How can a binder grip a surface where nonpolar side chains on β-strands lie beside an acidic loop? It must cover the nonpolar groups while leaving charges and backbone hydrogen-bonding groups either paired or in water. Here that problem is posed by a mucin-binding protein from Limosilactobacillus mucosae, and the binder is a 125-residue nanobody.

Target sequence: LTSPTIAGYTPSEAVVKRSSNSDAEQGPTVPVIYTADAQKVHVQYIDGETDKLLRQDDLDGYTDETIPYSTAEGIKKFEGDGYELFKDNFPAGEKFDNDDKTDQTYTVIFKHHRENVDPNHSS

Starting nanobody: QVQLVESGGGVVQPGRSLRLSCAASGSISNIVTMGWYRQAPGKQRELVASIKLLLGETNYADSVKGRFTISRDNSKNTMYLQMNSLKPEDTAVYYCYAQLFYTEEDPDPEKHIYWGQGTQVTVSS

Modelled complex:
Amino acid sequence: LTSPTIAGYTPSEAVVKRSSNSDAEQGPTVPVIYTADAQKVHVQYIDGETDKLLRQDDLDGYTDETIPYSTAEGIKKFEGDGYELFKDNFPAGEKFDNDDKTDQTYTVIFKHHRENVDPNHSS
Amino acid sequence: QVQLVESGGGVVQPGRSLRLSCAASGSISNIVTMGWYRQAPGKQRELVASIKLLLGETNYADSVKGRFTISRDNSKNTMYLQMNSLKPEDTAVYYCYAQLFYTEEDPDPEKHIYWGQGTQVTVSS
């Protein structure tokens, strides 16, 4: 008897065996415990105009765990370096998924800020 | 490691259309630009069209503007080049390319480009 498959989880027993005894009753059951598998997330901060990777944050966790991460610090850093945020693709409250074969990857995309353009002409 | 497979080339009469496809596979998550170059006999390879995937911006050679359209189907990791109103001067081998992002430690963008094997387009009567 094969333990059921639950995506992103590993059973403690791949095959459930029955203990037999000499009478008509089944032996004791063996409990199957499912443990969340390791999952990885990558957050890539990218200059969309030059195609340069500015920074990659790599996150490790377990299936269904909330990712303890915010893009706010990274956005603030790169805006302080003169970049303009184009799109933040990291969902609020995102969780590690259940796909052991594929890492989750999210991009935070910037454009160049035009340093010579001054919107404040009033003196 | 990115693999690019082109399809859709062929022989057509002037004024007709073709659509080229470029399917990407392998380590495709780092691709940030895709496009097409072409090379006619005795000439240097020239950019035809490109698309910056993150910004959604397209570029076209002047000789193809208004006639060619580049697009991408994200669900299939496939890029297309719709070539309308083909002319004999469009005859060339067309190469799909994909550019991956580069880093400060490896800053040469040209070292982060993968090429397809090319597909022949011939426009003649």

All structures and changes in binding come from computation, not experiment. Residues are numbered sequentially along each chain, without an antibody numbering scheme.

At the start, binder V32 and T33 in CDR1 and K52 in CDR2 meet the target's loop residue D51. Binder L54 and L55 cover target I46, G48, E49, F86 and I109, while CDR3 residues 101 to 104 run alongside target K52 and L53. Each trial mutates the best design so far, called the template.

## Trial 1: L54->H + Y102->H

Following L54->H + Y102->H, predicted binding is essentially unaltered, and the template stays. In CDR2, H54 keeps leucine's contacts with target I46 and I109 and adds T107. In CDR3, H102 loses a hydrogen bond to target T50 and packing on D51, but retains the backbone pairing with D51 and L53, which may explain the tolerance.

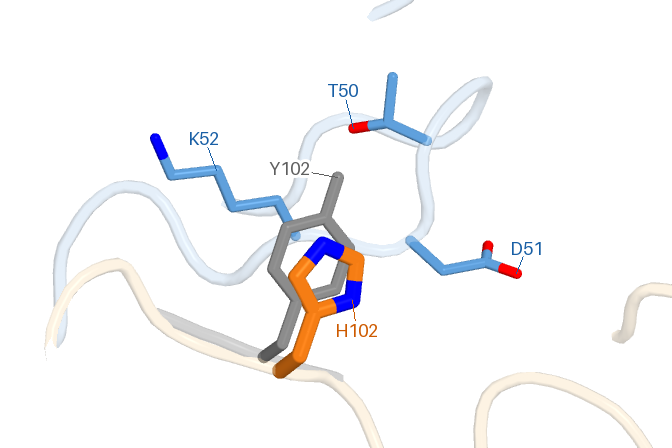
Y102->H near target T50, D51 and K52, with the old side chain gray, the new one orange and target residues blue. Dashes in these pictures mark polar contacts in a single prediction; the discussion ignores those that don't recur across predictions.

## Trial 2: L54->I + F101->P + I113->N

The L54->I + F101->P + I113->N variant looks like a better binder in the model and becomes the template. I54 trades target I46 for G48 and F86, keeping I109. P101 trades target Q44 for I46, keeping L53, and its ring may also stiffen CDR3. Position 113 makes no steady contact in either form. This trial alone cannot apportion the credit.

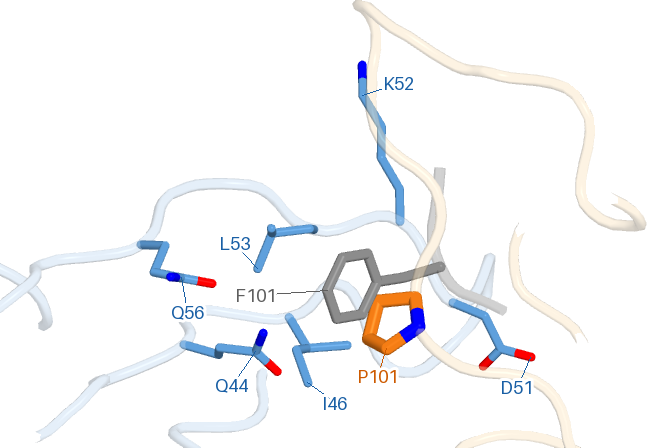
F101->P beside target Q44, I46 and L53.

## Trial 3: P101->T + Y102->V

Per the model, binding after P101->T + Y102->V moves sharply downward. The template's proline covers target I46 and L53, and its tyrosine lies against D51 and K52, whereas the variant cannot be placed reliably. Two adjacent β-branched residues may fit this stretch poorly.

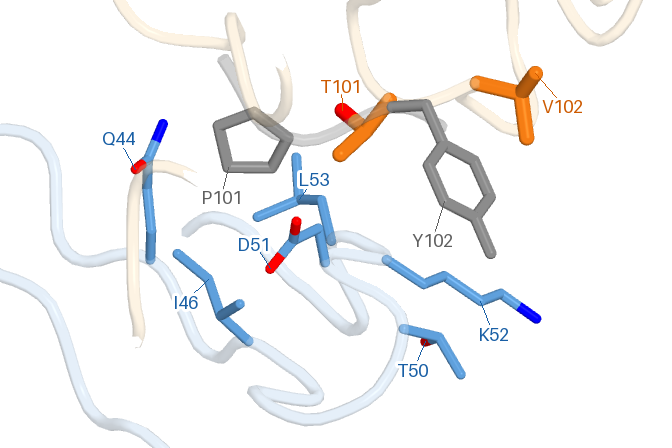
P101->T + Y102->V with target I46, D51, K52 and L53.

## Trial 4: S27->G + T33->D + P101->Q

Following S27->G + T33->D + P101->Q, predicted binding is greatly reduced, and no dependable complex emerges. S27 only grazes target T102, but T33 hydrogen-bonds to target D51, and P101 covers nonpolar side chains. Polar glutamine may suit that patch badly, although the three effects cannot be separated.

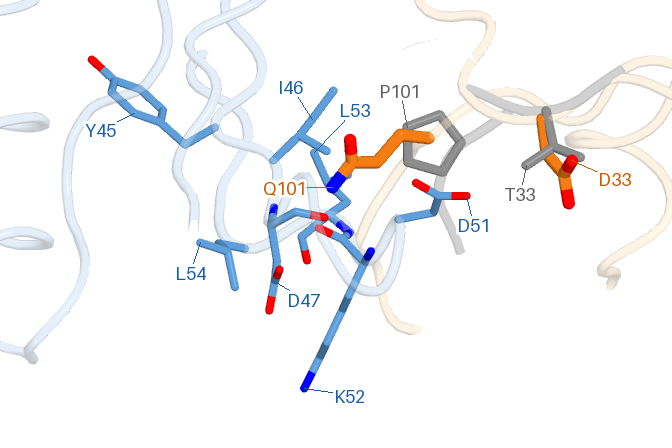
P101->Q + T33->D laid onto the template's pose, near target I46, D51 and L53.

## Trial 5: N30->G + P101->V

The N30->G + P101->V variant is predicted to bind far worse than the template, and its placement is uncertain. Glycine removes the CDR1 side chain that hydrogen-bonds to target Q44 and touches T105. Valine remains nonpolar but lacks proline's backbone constraint, so both loops may loosen.

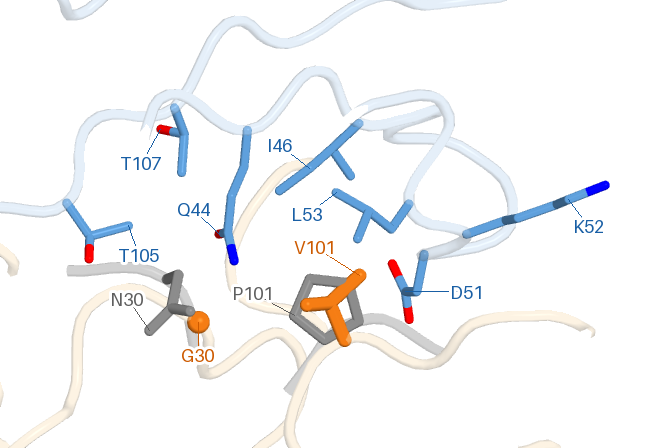
P101->V + N30->G with target Q44, I46, L53 and T105.

## Trial 6: T33->E

Per the model, binding after T33->E moves upward, and the mutation is carried forward. Threonine's hydrogen bond to target D51 gives way to a carboxylate close to that same aspartate. Like charges should repel, so the contacts do not explain the gain. Binder K52, which also meets D51, might offset the added charge.

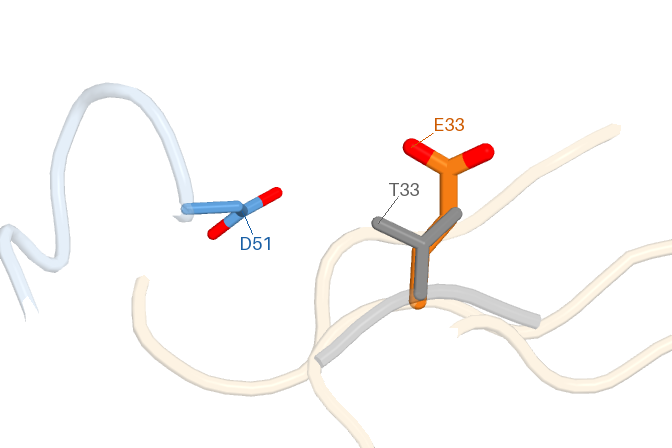
T33->E beside target D51.

## Trial 7: P101->F

Following P101->F, computed binding is greatly reduced. Proline's fit against target I46 and L53 gives way to an uncertain complex, and this single mutation isolates its value. Phenylalanine does pack in the starting design, so its cost probably depends on the surrounding residues.

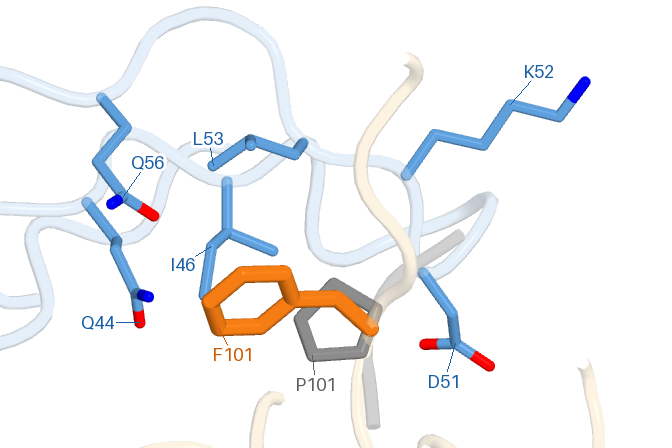
P101->F near target Q44, I46 and L53.

## Trial 8: I28->T + K111->R

The I28->T + K111->R variant looks, by prediction, like a better binder and becomes the template. Neither position 28 in CDR1 nor 111 in CDR3 touches the target steadily, before or after. The contacts offer no explanation, though an effect on loop shape is possible.

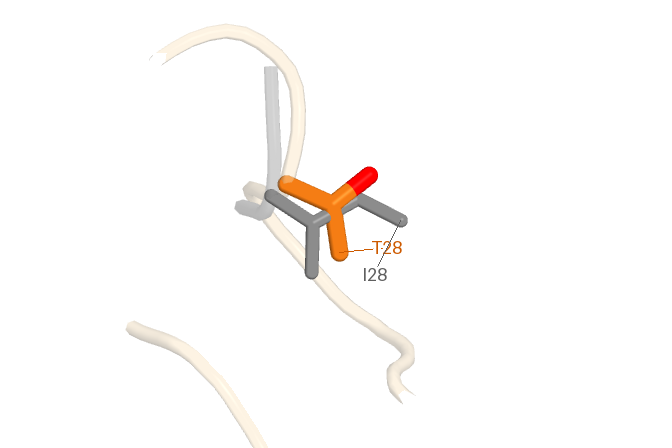
I28->T, with no target residue close enough to draw.

## Trial 9: I54->L + P101->W

Modelled binding after I54->L + P101->W falls far below the template's. L54 exchanges target F86 for I46. W101 leaves target I46, keeps L53 and hydrogen-bonds to Q44. Meanwhile, binder S29 loses its hydrogen bond to target T105, and N30 its packing on Q44 and T105. The bulky indole may gain its contact at CDR1's expense.

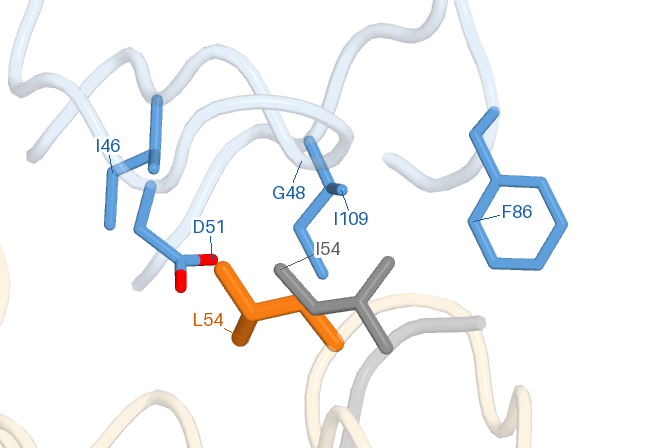
I54->L among target I46, G48, F86 and I109.

## Trial 10: S29->P + E33->T + I54->L

Following S29->P + E33->T + I54->L, predicted binding is much weaker. P29, which cannot donate a hydrogen bond, loses serine's link to the target T105 backbone. L54 leaves target G48 and F86 for I46, which binder P101 no longer touches. T33 regains its hydrogen bond to target D51, and binder K52 its bond to target E49, apparently without making up the loss.

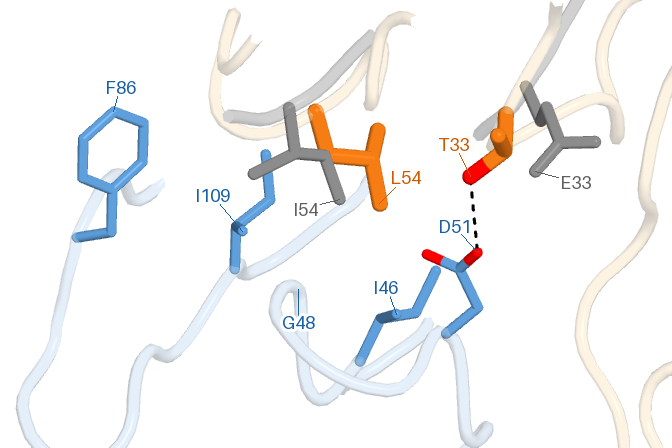
I54->L + E33->T with target I46, G48, D51, F86 and I109.

## Trial 11: S29->L

The S29->L variant looks like a worse binder than the template in the model. Leucine rests against target T105 but loses serine's hydrogen bond to its backbone. This strand therefore seems to prefer a polar partner to nonpolar contact alone.

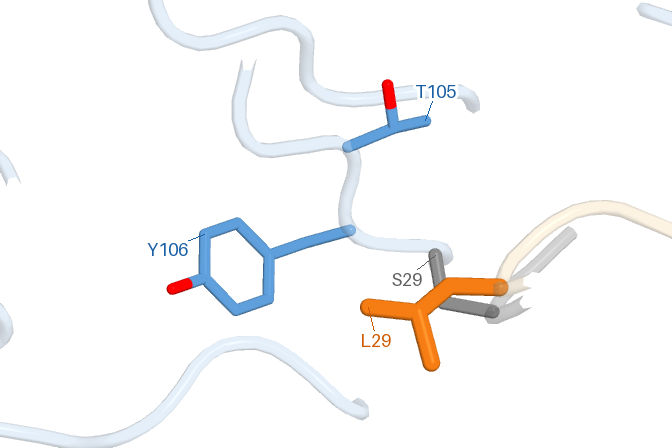
S29->L beside target T105 and Y106.

## Trial 12: V32->N + T103->V

Per the model, binding after V32->N + T103->V drops steeply, leaving no trustworthy arrangement. In the template, V32 touches target I46 and D51, and T103 touches target L53. An amide may be costly to bury beside I46, while valine removes threonine's hydroxyl. Either mutation could be responsible.

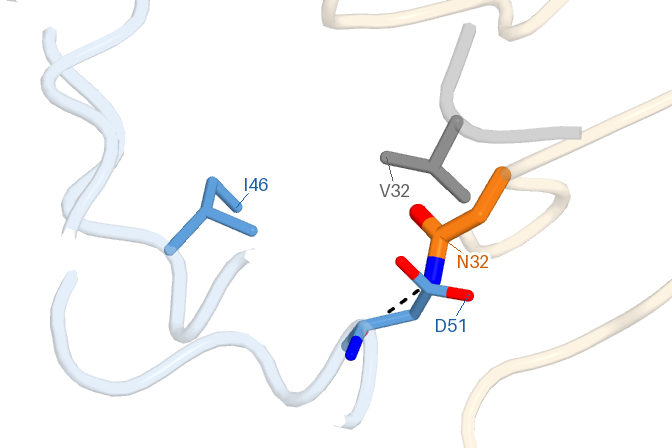
V32->N near target I46 and D51.

## Trial 13: R111->S

Following R111->S, predicted binding is about the same, so the template keeps arginine. Neither residue makes lasting contact with the target, which suggests that this CDR3 position does not need a positive charge. Binder L55 loses contact with target F86 at no evident cost.

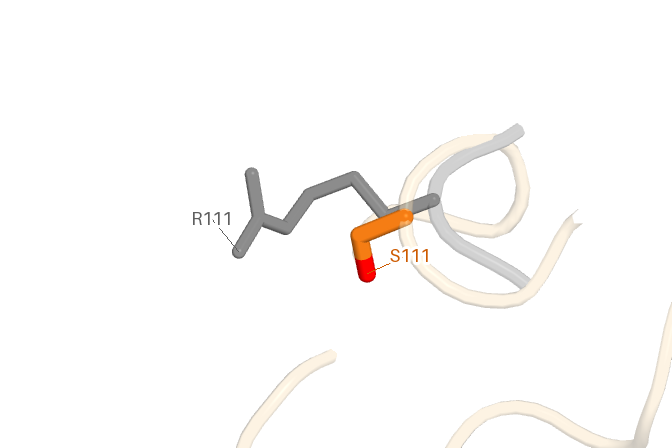
R111->S, with no target residue within drawing distance.

## Trial 14: S29->N + Q99->R

The S29->N + Q99->R variant is predicted to be a better binder, and both mutations enter the template. Asparagine preserves the hydrogen bond to the target T105 backbone, while position 99 in CDR3 has no steady contact before or after. Better bond geometry or long-range attraction to the acidic target might contribute, but the contacts do not settle the cause.

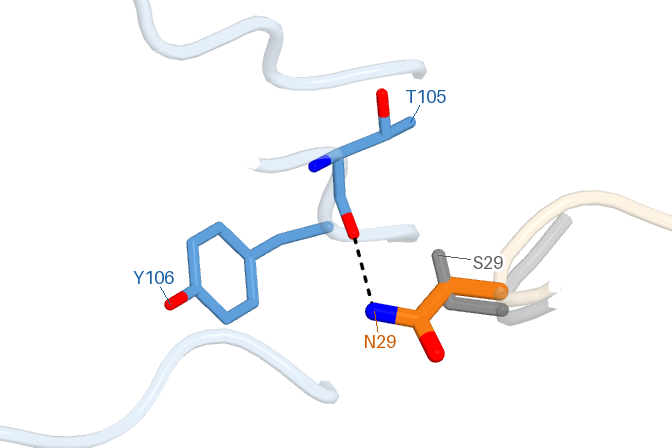
S29->N beside target T105 and Y106.

## Trial 15: I54->G

Computed binding after I54->G moves downward. Isoleucine covers target G48, F86 and I109, whereas glycine only brushes the last two. Binder V32 and L55 pick up target I46 and G48, respectively, but probably cannot replace the lost nonpolar burial.

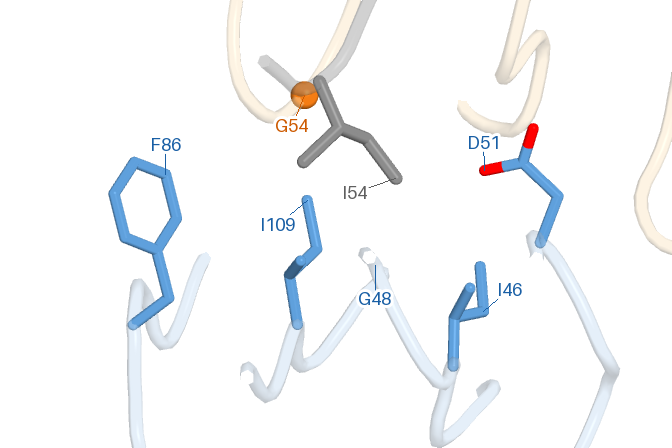
I54->G among target I46, G48, F86 and I109.

## Trial 16: K52->I

Following K52->I in the binder's CDR2, predicted binding is greatly reduced, with no well-defined complex. Isoleucine cannot reproduce lysine's salt bridge to target D51. It may also leave that aspartate facing binder E33 without a compensating positive charge.

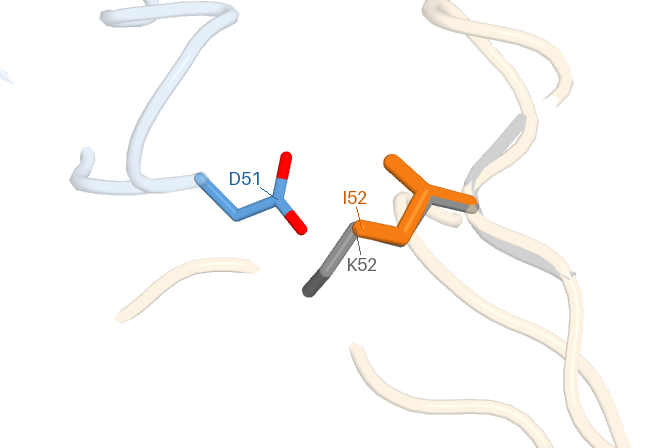
Binder K52->I laid onto the template's pose, beside target D51.

## Trial 17: N30->K + I54->L

The N30->K + I54->L variant looks like a far worse binder in the model. K30 loses asparagine's hydrogen bond to target Q44 and scarcely reaches Q44 or T105. L54 again leaves target G48 and F86 for I46, and binder P101 loses I46. Both mutations plausibly contribute, but neither is tested alone.

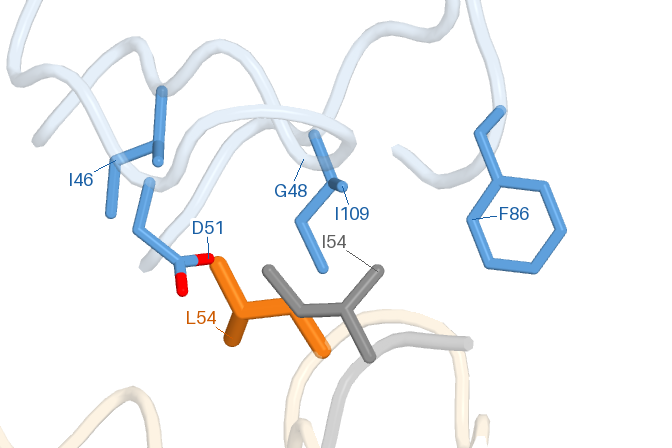
I54->L with target I46, G48, F86 and I109.

## Trial 18: P101->K + Y102->R

Per the model, binding after P101->K + Y102->R moves far downward, and the nanobody finds no convincing position. Long, flexible cations replace the rings that lie on target I46, L53, D51 and K52. They probably suit the nonpolar patch poorly and may be repelled by target K52.

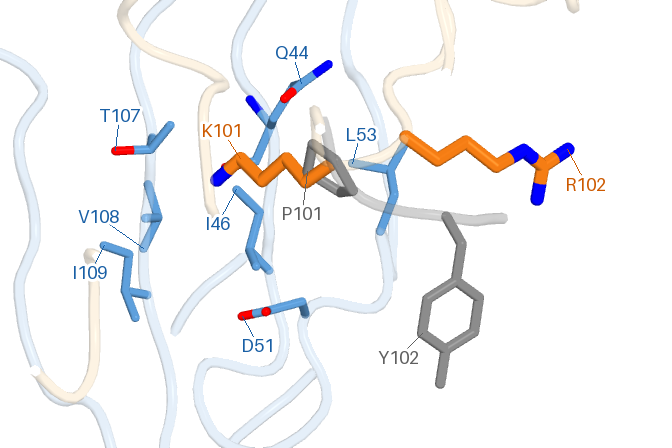
P101->K + Y102->R laid onto the template's pose, near target I46, D51 and L53.

## The resulting design

The best design overall comes from trial 14: QVQLVESGGGVVQPGRSLRLSCAASGSTNNIVEMGWYRQAPGKQRELVASIKLILGETNYADSVKGRFTISRDNSKNTMYLQMNSLKPEDTAVYYCYARLPYTEEDPDPERHNYWGQGTQVTVSS

It carries I28->T + S29->N + T33->E + L54->I + Q99->R + F101->P + K111->R + I113->N. It is predicted to bind far better than the starting nanobody, with a confidently modelled interface.

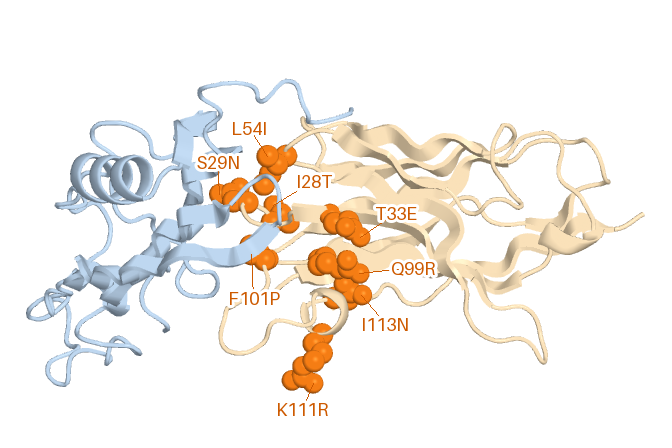
The final complex, with the target pale blue, the binder pale orange and side chains that differ from the start as orange spheres.

The predictions favor nonpolar cover for the target's strands: isoleucine at binder position 54, against target F86 and I109, and proline at 101, against I46 and L53. Beside the proline, binder Y102 pairs its backbone with target D51 and L53, as histidine also can. Binder V32 and T103 add packing, and E104 forms a salt bridge with target K52, although none of these three is tested alone.

Around this core, the predictions favor specific polar partners: asparagine or serine at 29 for the target T105 backbone, asparagine at 30 for target Q44, and lysine at 52 for target D51. With that lysine present, glutamate is preferred to threonine at 33, despite its charge. The changes to avoid in the binder are replacing P101, making position 29 or 52 nonpolar, and removing the side chain at 54. Variants that replace N30 or restore L54 also fare poorly in the model, though always alongside other mutations.